# Questions at the Interface: A Minibinder for General Stress Protein 14

Target, general stress protein 14 from Succinivibrionaceae, possibly one domain of it: MKTLIIVDHPYFDRSVVNRRWIDELRKYPDDILIHNLQSSYPHAPINVGQEHSLIENNGAVVFQFPLFWFNSPPMLKSWFDTVLTAGWAYKGGNKLEGKHVALAVTTGGAAEKYDVNAGAQYSLEDYVRPYIQALKYCGADFKGVYAFYGANTSEGESVDASAIAVSARNYVDFINNMAMK

Starting binder, a minibinder of 68 residues: SLRADLARLRARLRENPDDLDDADRELFELLASMFAARRGIEDREDAERQAAAAIRSGSFDLSDMVFY

A model of the two together, with the target as the first chain:
């Protein structure tokens, strides 16, 4: 059983952090399956049956996306709206029950902008809580949010290749830990 | 910064391309991966050769990158 990474980034091929994360994960094809929503459905609606099969055939799921306007890109919302159907995910359905799930999120804003102890109004978890709640409502075992902050040259003064590479290696460790427990 | 890292990588690729330290190697591999994706280059070694040439010449364009 692999860990399924559902990645939604509308500019993935030009992405720095999201692409580097996926490049690192591709080193572990026996353990990690990568599913890029934008490239899988460039011109067609999300295939609900195919998404159901991907979820059922894998042991854990991570949703990876950049934070755009304090939320995910729109295709991930469409995935949640269309894939989490009655009779499959809830209302007599149980296909997410006990499934290990997590979010992996990149932000342009520095970590301080999401640190309520440093004066931020809302944490990163606050901004993505609707997704967390939807997964918990379906009975999934939510394992946490993995984050890279400050991925914006206007706000991320010290973003460099070393920090991104360390983040990608730590992402592998996060995935292994959340999938096991 | 990533711009400063690119400038350092360019200088090292011009001087001694076979002797990159770990940080420059990782940056180079990231840029080559992006270069290959944008141009549809499937052969990894060909992508690396073309990316290295673009970086050495100063024609590699960071303005097209989405950092987040």

Where do the two meet? On the target, the site joins a helix running from about D13 to K27, a second helix around A161 to A165, and loops that include H9, Y11, F68, G108, N152 and D160. The binder brings the start of its first helix (L2, D5), one face of its second helix (E26 to M34) and its last few residues, D64 to Y68. Every structure and binding effect described here is computed, not measured.

Each mutant is made from the best design so far, which we call the parent. Try to guess each answer before reading on.

## 1. F67Y

Could you give a verdict on F67Y, in the binder's tail: a help, a hindrance, or neither for binding the target? Neither, really, by prediction; the parent stays. F67 packs on the target's V16, A151 and T153, and its backbone pairs with V17. Y67 keeps V16, T153 and the backbone pairing, and exchanges A151 for N152. Both side chains are large and aromatic, which probably explains the tie.

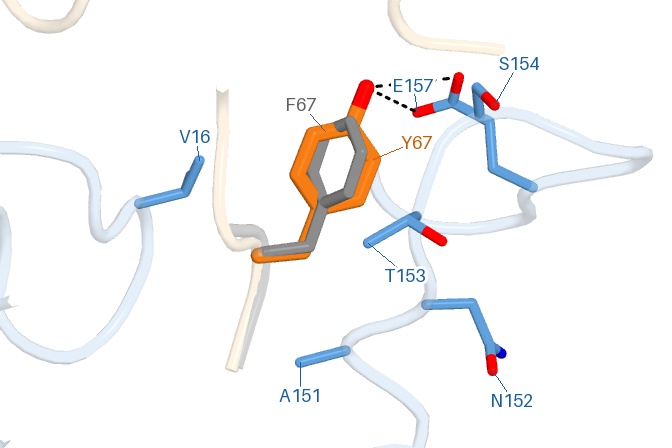
F67Y, with the old side chain in gray, the new one in orange and target residues, including V16, A151 and N152, in blue. Throughout, dashed lines are the polar contacts of just the one model drawn; the text goes by what most predictions agree on, which may be fewer bonds.

## 2. S33Q and V66Y

Are S33Q, in the second helix, and V66Y, in the tail, together expected to increase affinity for the target? No; a decrease is expected, and the parent stays. S33 hydrogen-bonds to the target's R19 and D23, while V66 packs on Y11 and R14 and pairs through its backbone with R14 and V16. The mutant's predicted placement is too uncertain for its new contacts to be read. Both replacements are bulkier, which may be the trouble, but nothing here separates them.

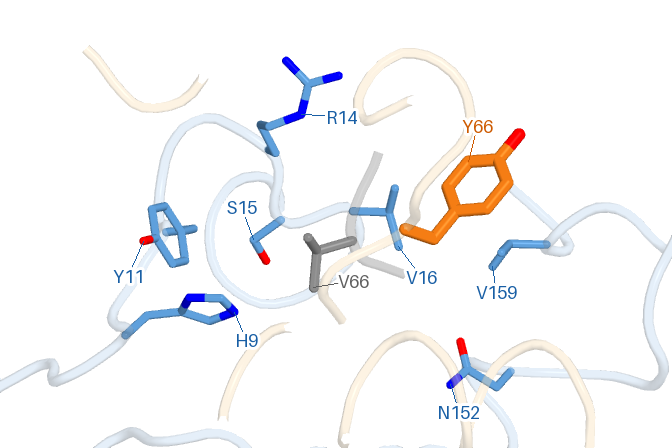
V66Y beside target residues including Y11, R14 and V16.

## 3. D5Q and R10Q

Compared with the parent, does the mutant carrying D5Q and R10Q, both in the first helix, improve binding to the target? Yes, binding is predicted to improve, and both mutations are carried forward. D5 sits near the target's D160, acid facing acid. Q5 packs on D160 instead and hydrogen-bonds to the backbone of A161. Removing that repulsion is a likely reason. Residue 10 has no steady target contact before or after, though its share remains untested.

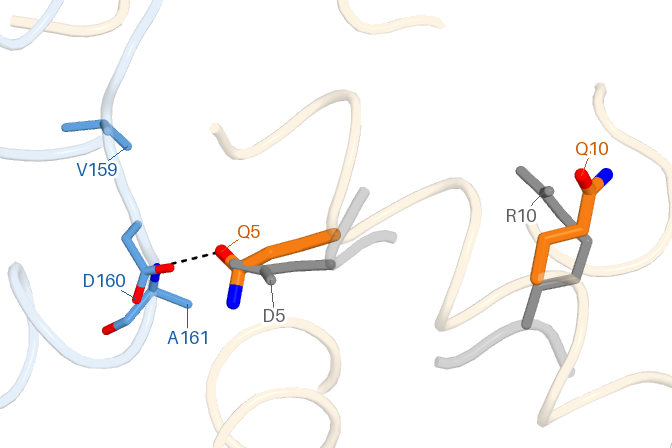
D5Q and R10Q, with target residues V159, D160 and A161.

## 4. E26V and A37Y

If E26V and A37Y go into the second helix, is the complex with the target more or less stable? Less stable, the prediction says, so the parent stays. E26 forms salt bridges with the target's R20 and R169 and packs on A165; A37 only grazes D13 and R19. Again the mutant's modelled position is too unsure to show what replaces these contacts. Valine cannot form a salt bridge, so that loss may matter, but A37Y could equally be to blame.

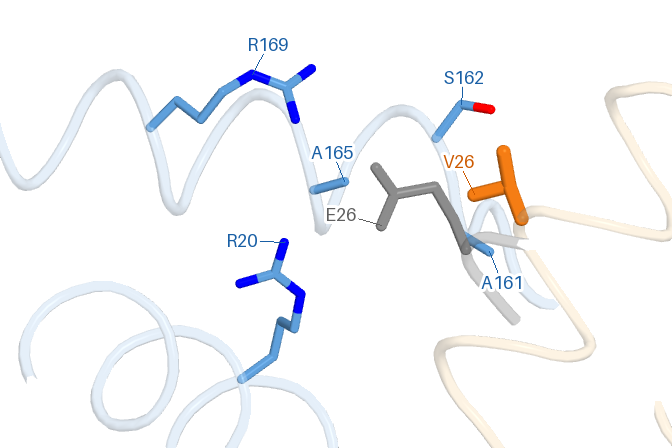
E26V near target residues R20, A165 and R169.

## 5. L2N

A short answer, please: what is the expected effect of L2N, at the start of the first helix? It is expected to diminish binding, so the parent stays. L2 packs on the target's V16, V159 and A161, and its backbone bonds to E157 and V159. N2 keeps only a side-chain hydrogen bond to the backbone of V159. With a single mutation the loss belongs to this position, and the likely reason is that polar asparagine gives up the greasy packing.

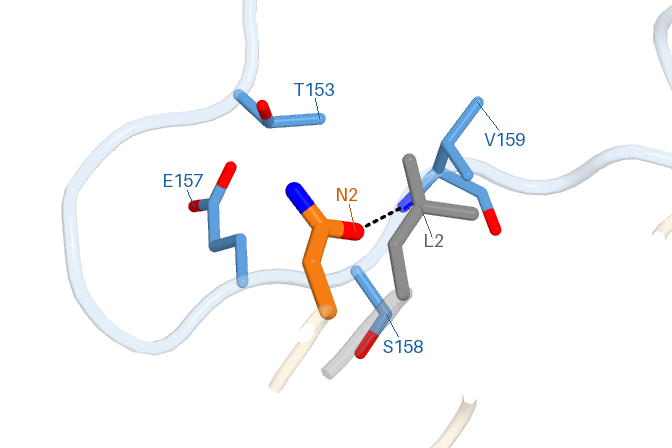
L2N, the old binder laid onto the new pose, with target residues including E157 and V159.

## 6. L2F

The same position, now a large aromatic: is L2F a help, a hindrance, or neither? Neither, by prediction, and the parent stays. The surprise is in the contacts. F2 only lightly touches T153, V159, D160 and A161, and L2's backbone bonds to E157 and V159 disappear. Elsewhere F67 gains packing on T153, while Y68 loses N152. These contacts do not fully explain the tie, although phenylalanine, unlike asparagine, remains hydrophobic.

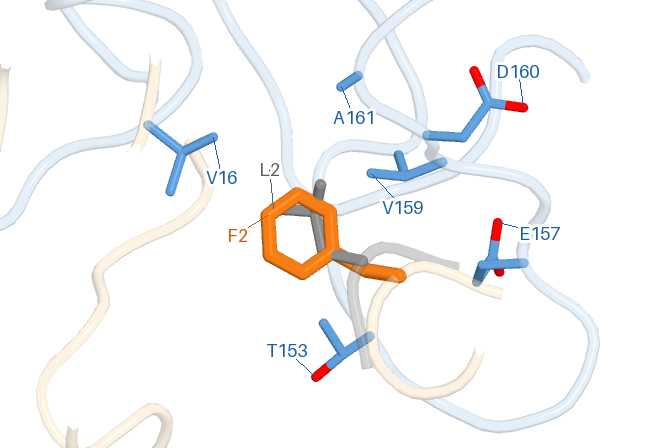
L2F with target residues including V16, V159 and A161.

## 7. R38P

Is R38P, late in the second helix, expected to increase the binder's affinity for the target? No; no change is expected, and the parent stays. R38 merely grazes the target's D13 and R14, and P38 has no steady contact at all. There is probably little here to lose. Proline often disturbs helices, however, so this computed tie deserves some caution.

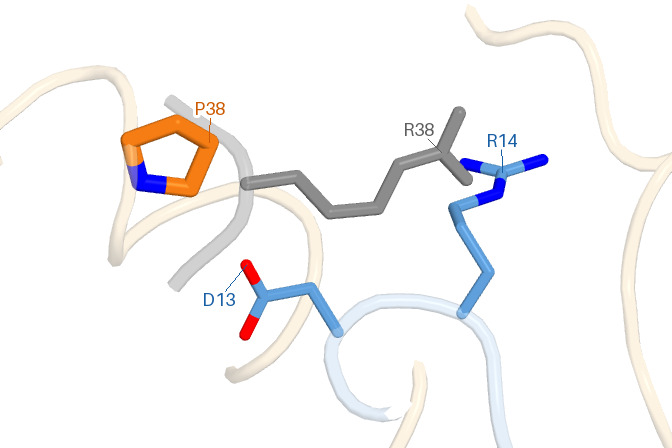
R38P beside target residues D13 and R14.

## 8. Y68Q

At the binder's last residue, does the Y68Q mutant improve on the parent in binding the target? Yes, and by a wide margin, according to the prediction; Q68 is carried forward. Y68 packs on F68, T106, T107, G108, A151 and N152 of the target, with one backbone hydrogen bond to H9. Q68 keeps most of that packing. Its side chain also hydrogen-bonds to T106 and to the backbone of L67 and T107, while its own backbone now bonds to S15, V17 and N18. The likely lesson is polarity: glutamine's amide can satisfy polar groups that tyrosine's ring leaves unused.

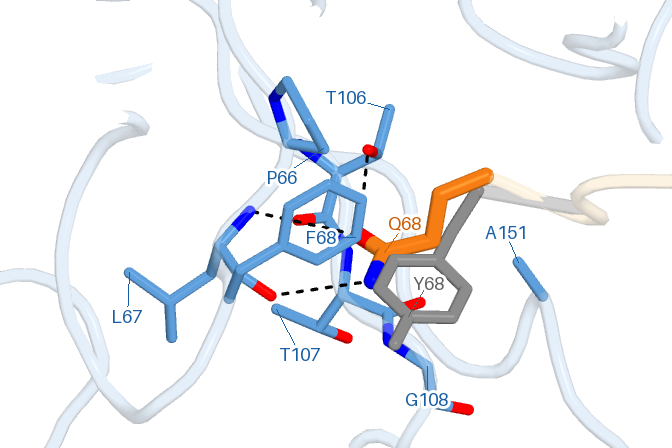
Y68Q among target residues including L67, F68, T106 and T107.

## 9. L27T and M34V

If L27T and M34V enter the second helix, is the complex more or less stable? More stable, by prediction, and both mutations are carried forward. L27 packs on the target's V159 and A161; T27 keeps only A161. M34 lightly touches D13, R14 and R19, whereas V34 packs properly on R14, V16 and R19. The firmer packing at 34 is a plausible reason, but the two mutations are not tested apart.

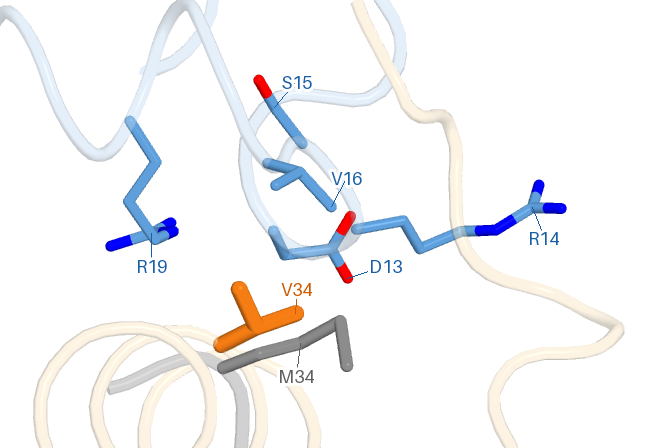
M34V with target residues including R14, V16 and R19.

## 10. A37Q and V66W

What, in brief, is the expected effect of A37Q in the second helix and V66W in the tail? They are expected to diminish binding severely, so the parent stays. Would the contacts have told us? Hardly. Q37 keeps A37's packing on D13 and R19 and adds a hydrogen bond to R19. W66 keeps V66's packing on H9, Y11 and R14, along with its backbone pairing, and adds F68. The one listed loss is V34's packing on R14. The contacts leave this large drop unexplained.

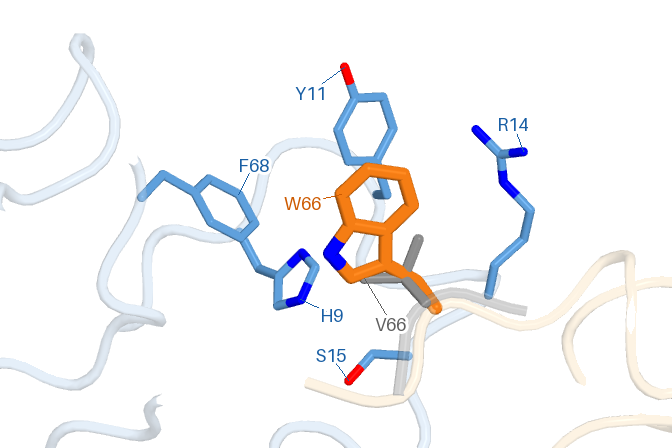
V66W near target residues including H9, Y11, R14 and F68.

## 11. R3L

And R3L, in the first helix: a help, a hindrance, or neither? Neither, the prediction suggests, and the parent stays. R3 just brushes the target's S158, and L3 has no steady contact. With so little at stake, exchanging a charged side chain for a greasy one probably has nothing to act on.

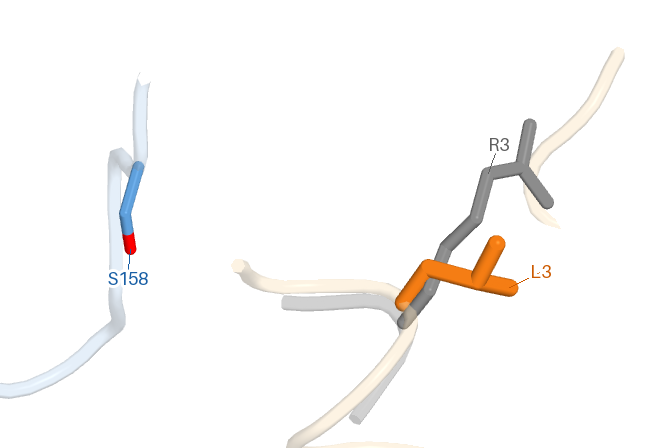
R3L beside target residue S158.

## 12. E26D and R38M

Are E26D and R38M, both in the second helix, expected to increase affinity for the target? Yes, an increase is expected, and both are carried forward. E26 packs on A165 and forms a salt bridge with R169. The shorter D26 instead packs on A161 and S162 and hydrogen-bonds to S162. M38 packs on R14, just as R38 does. Nearby, the binder's E29 gains a salt bridge with R20. These new polar contacts may account for the gain, but the pair must share the credit.

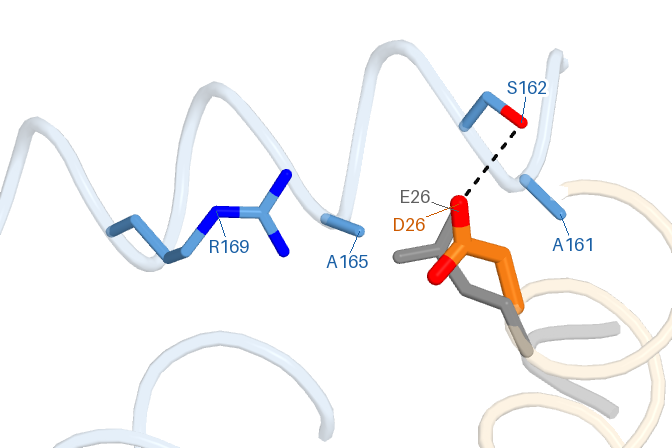
E26D with target residues A161, S162, A165 and R169.

## 13. L2R and A37V

Does the mutant with L2R in the first helix and A37V in the second bind better than the parent? No, binding is predicted to decline sharply, and the parent stays. L2 packs on V159 and pairs with it through the backbone. R2 gives that up for hydrogen bonds to N152 and to the backbone of A151. Q5 loses its bonds to D160 and A161, and E29 its salt bridge with R20. V37 still packs on D13 and R19. A long charged side chain is probably a poor stand-in for leucine, though A37V is not cleared.

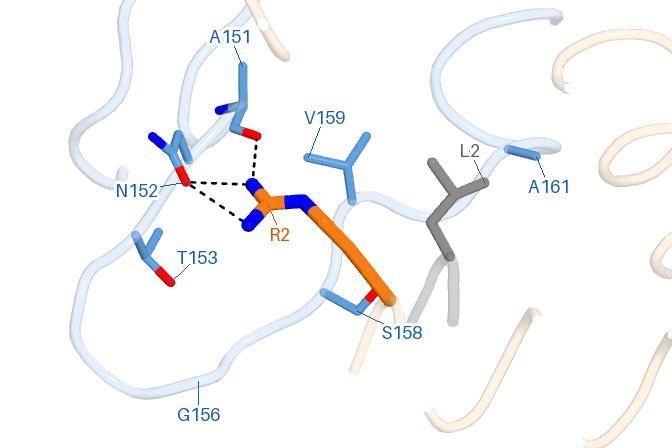
L2R with target residues including A151, N152 and V159.

## 14. E29L and A37L

With E29L and A37L in the second helix, is the complex more or less stable? Much less stable, by prediction, so the parent stays. E29 holds a salt bridge with the target's R20; L29 has no steady contact. L37 packs on D13 and R19 as A37 does. D26 also loses its packing on A161 and S162, and L30 its packing on I164. Losing a charge pair may contribute, but does it explain so large a fall? Keep that question for the next mutant.

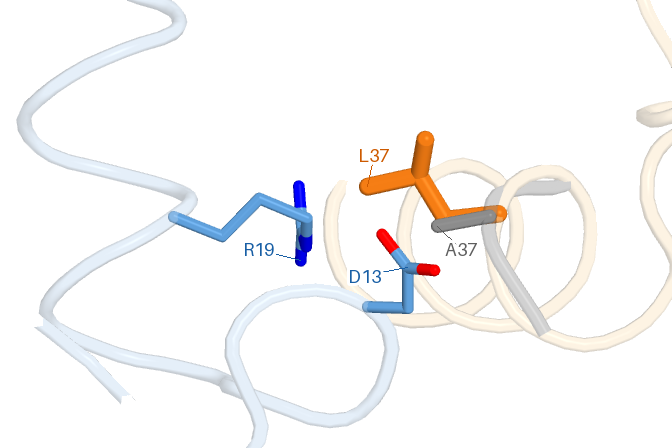
A37L beside target residues D13 and R19.

## 15. Q5N and E29I

What effect on binding is expected from Q5N in the first helix and E29I in the second? No effect is expected, and the parent stays. N5 keeps Q5's hydrogen bonds to D160 and to the backbone of A161, probably because both side chains end in an amide. I29 only brushes R20, so the salt bridge is gone, yet the prediction holds level. That makes its loss a doubtful explanation for the previous fall, unless Q5N offsets it here.

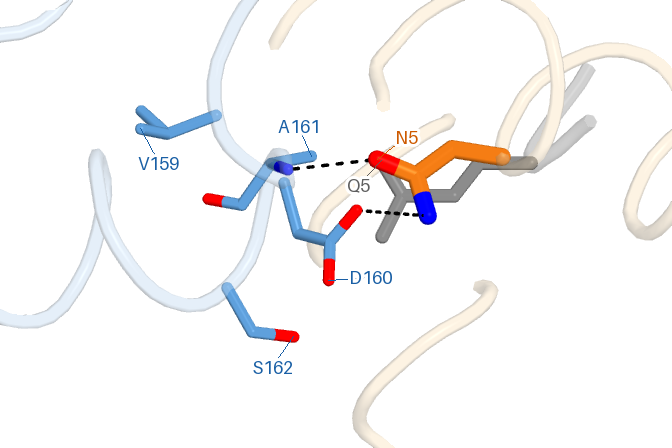
Q5N with target residues including D160 and A161.

## What this target wants from a binder

The overall best is the mutant with E26D and R38M, which also carries D5Q, R10Q, L27T, M34V and Y68Q. It is predicted to bind far better than the starting design.

Final binder: SLRAQLARLQARLRENPDDLDDADRDTFELLASVFAAMRGIEDREDAERQAAAAIRSGSFDLSDMVFQ

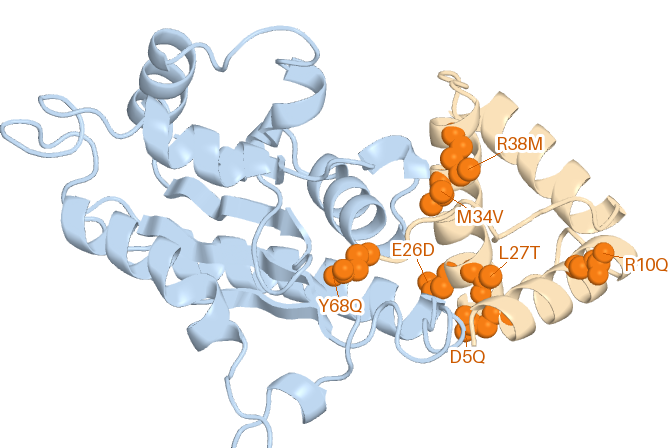
The whole final complex, target in pale blue and binder in pale orange, with side chains that differ from the start as orange spheres.

What do the predictions favor? At the tail's end, glutamine at 68, hydrogen-bonding among the target's L67, T106 and T107; this is the clearest single gain. Beside it, an aromatic at 67, where phenylalanine and tyrosine tie. At position 2, a hydrophobic side chain near V159: leucine and phenylalanine tie, asparagine loses, and arginine appears in a losing pair.

Near D160, an uncharged amide at 5 looks better than an acid, and glutamine and asparagine both seem to serve. In the second helix, aspartate at 26 near S162 and valine at 34 against R14, V16 and R19 look favorable, though each arrives with a partner.

What should be avoided? Perhaps bulk at 66, where tyrosine and tryptophan both appear in losing pairs, and changes to the small A37, whose four replacements all do. None of these is tested alone, so the warning is provisional. Positions 3 and 38 touch the target lightly and seem tolerant, and the salt bridge from 29 to R20 may be dispensable.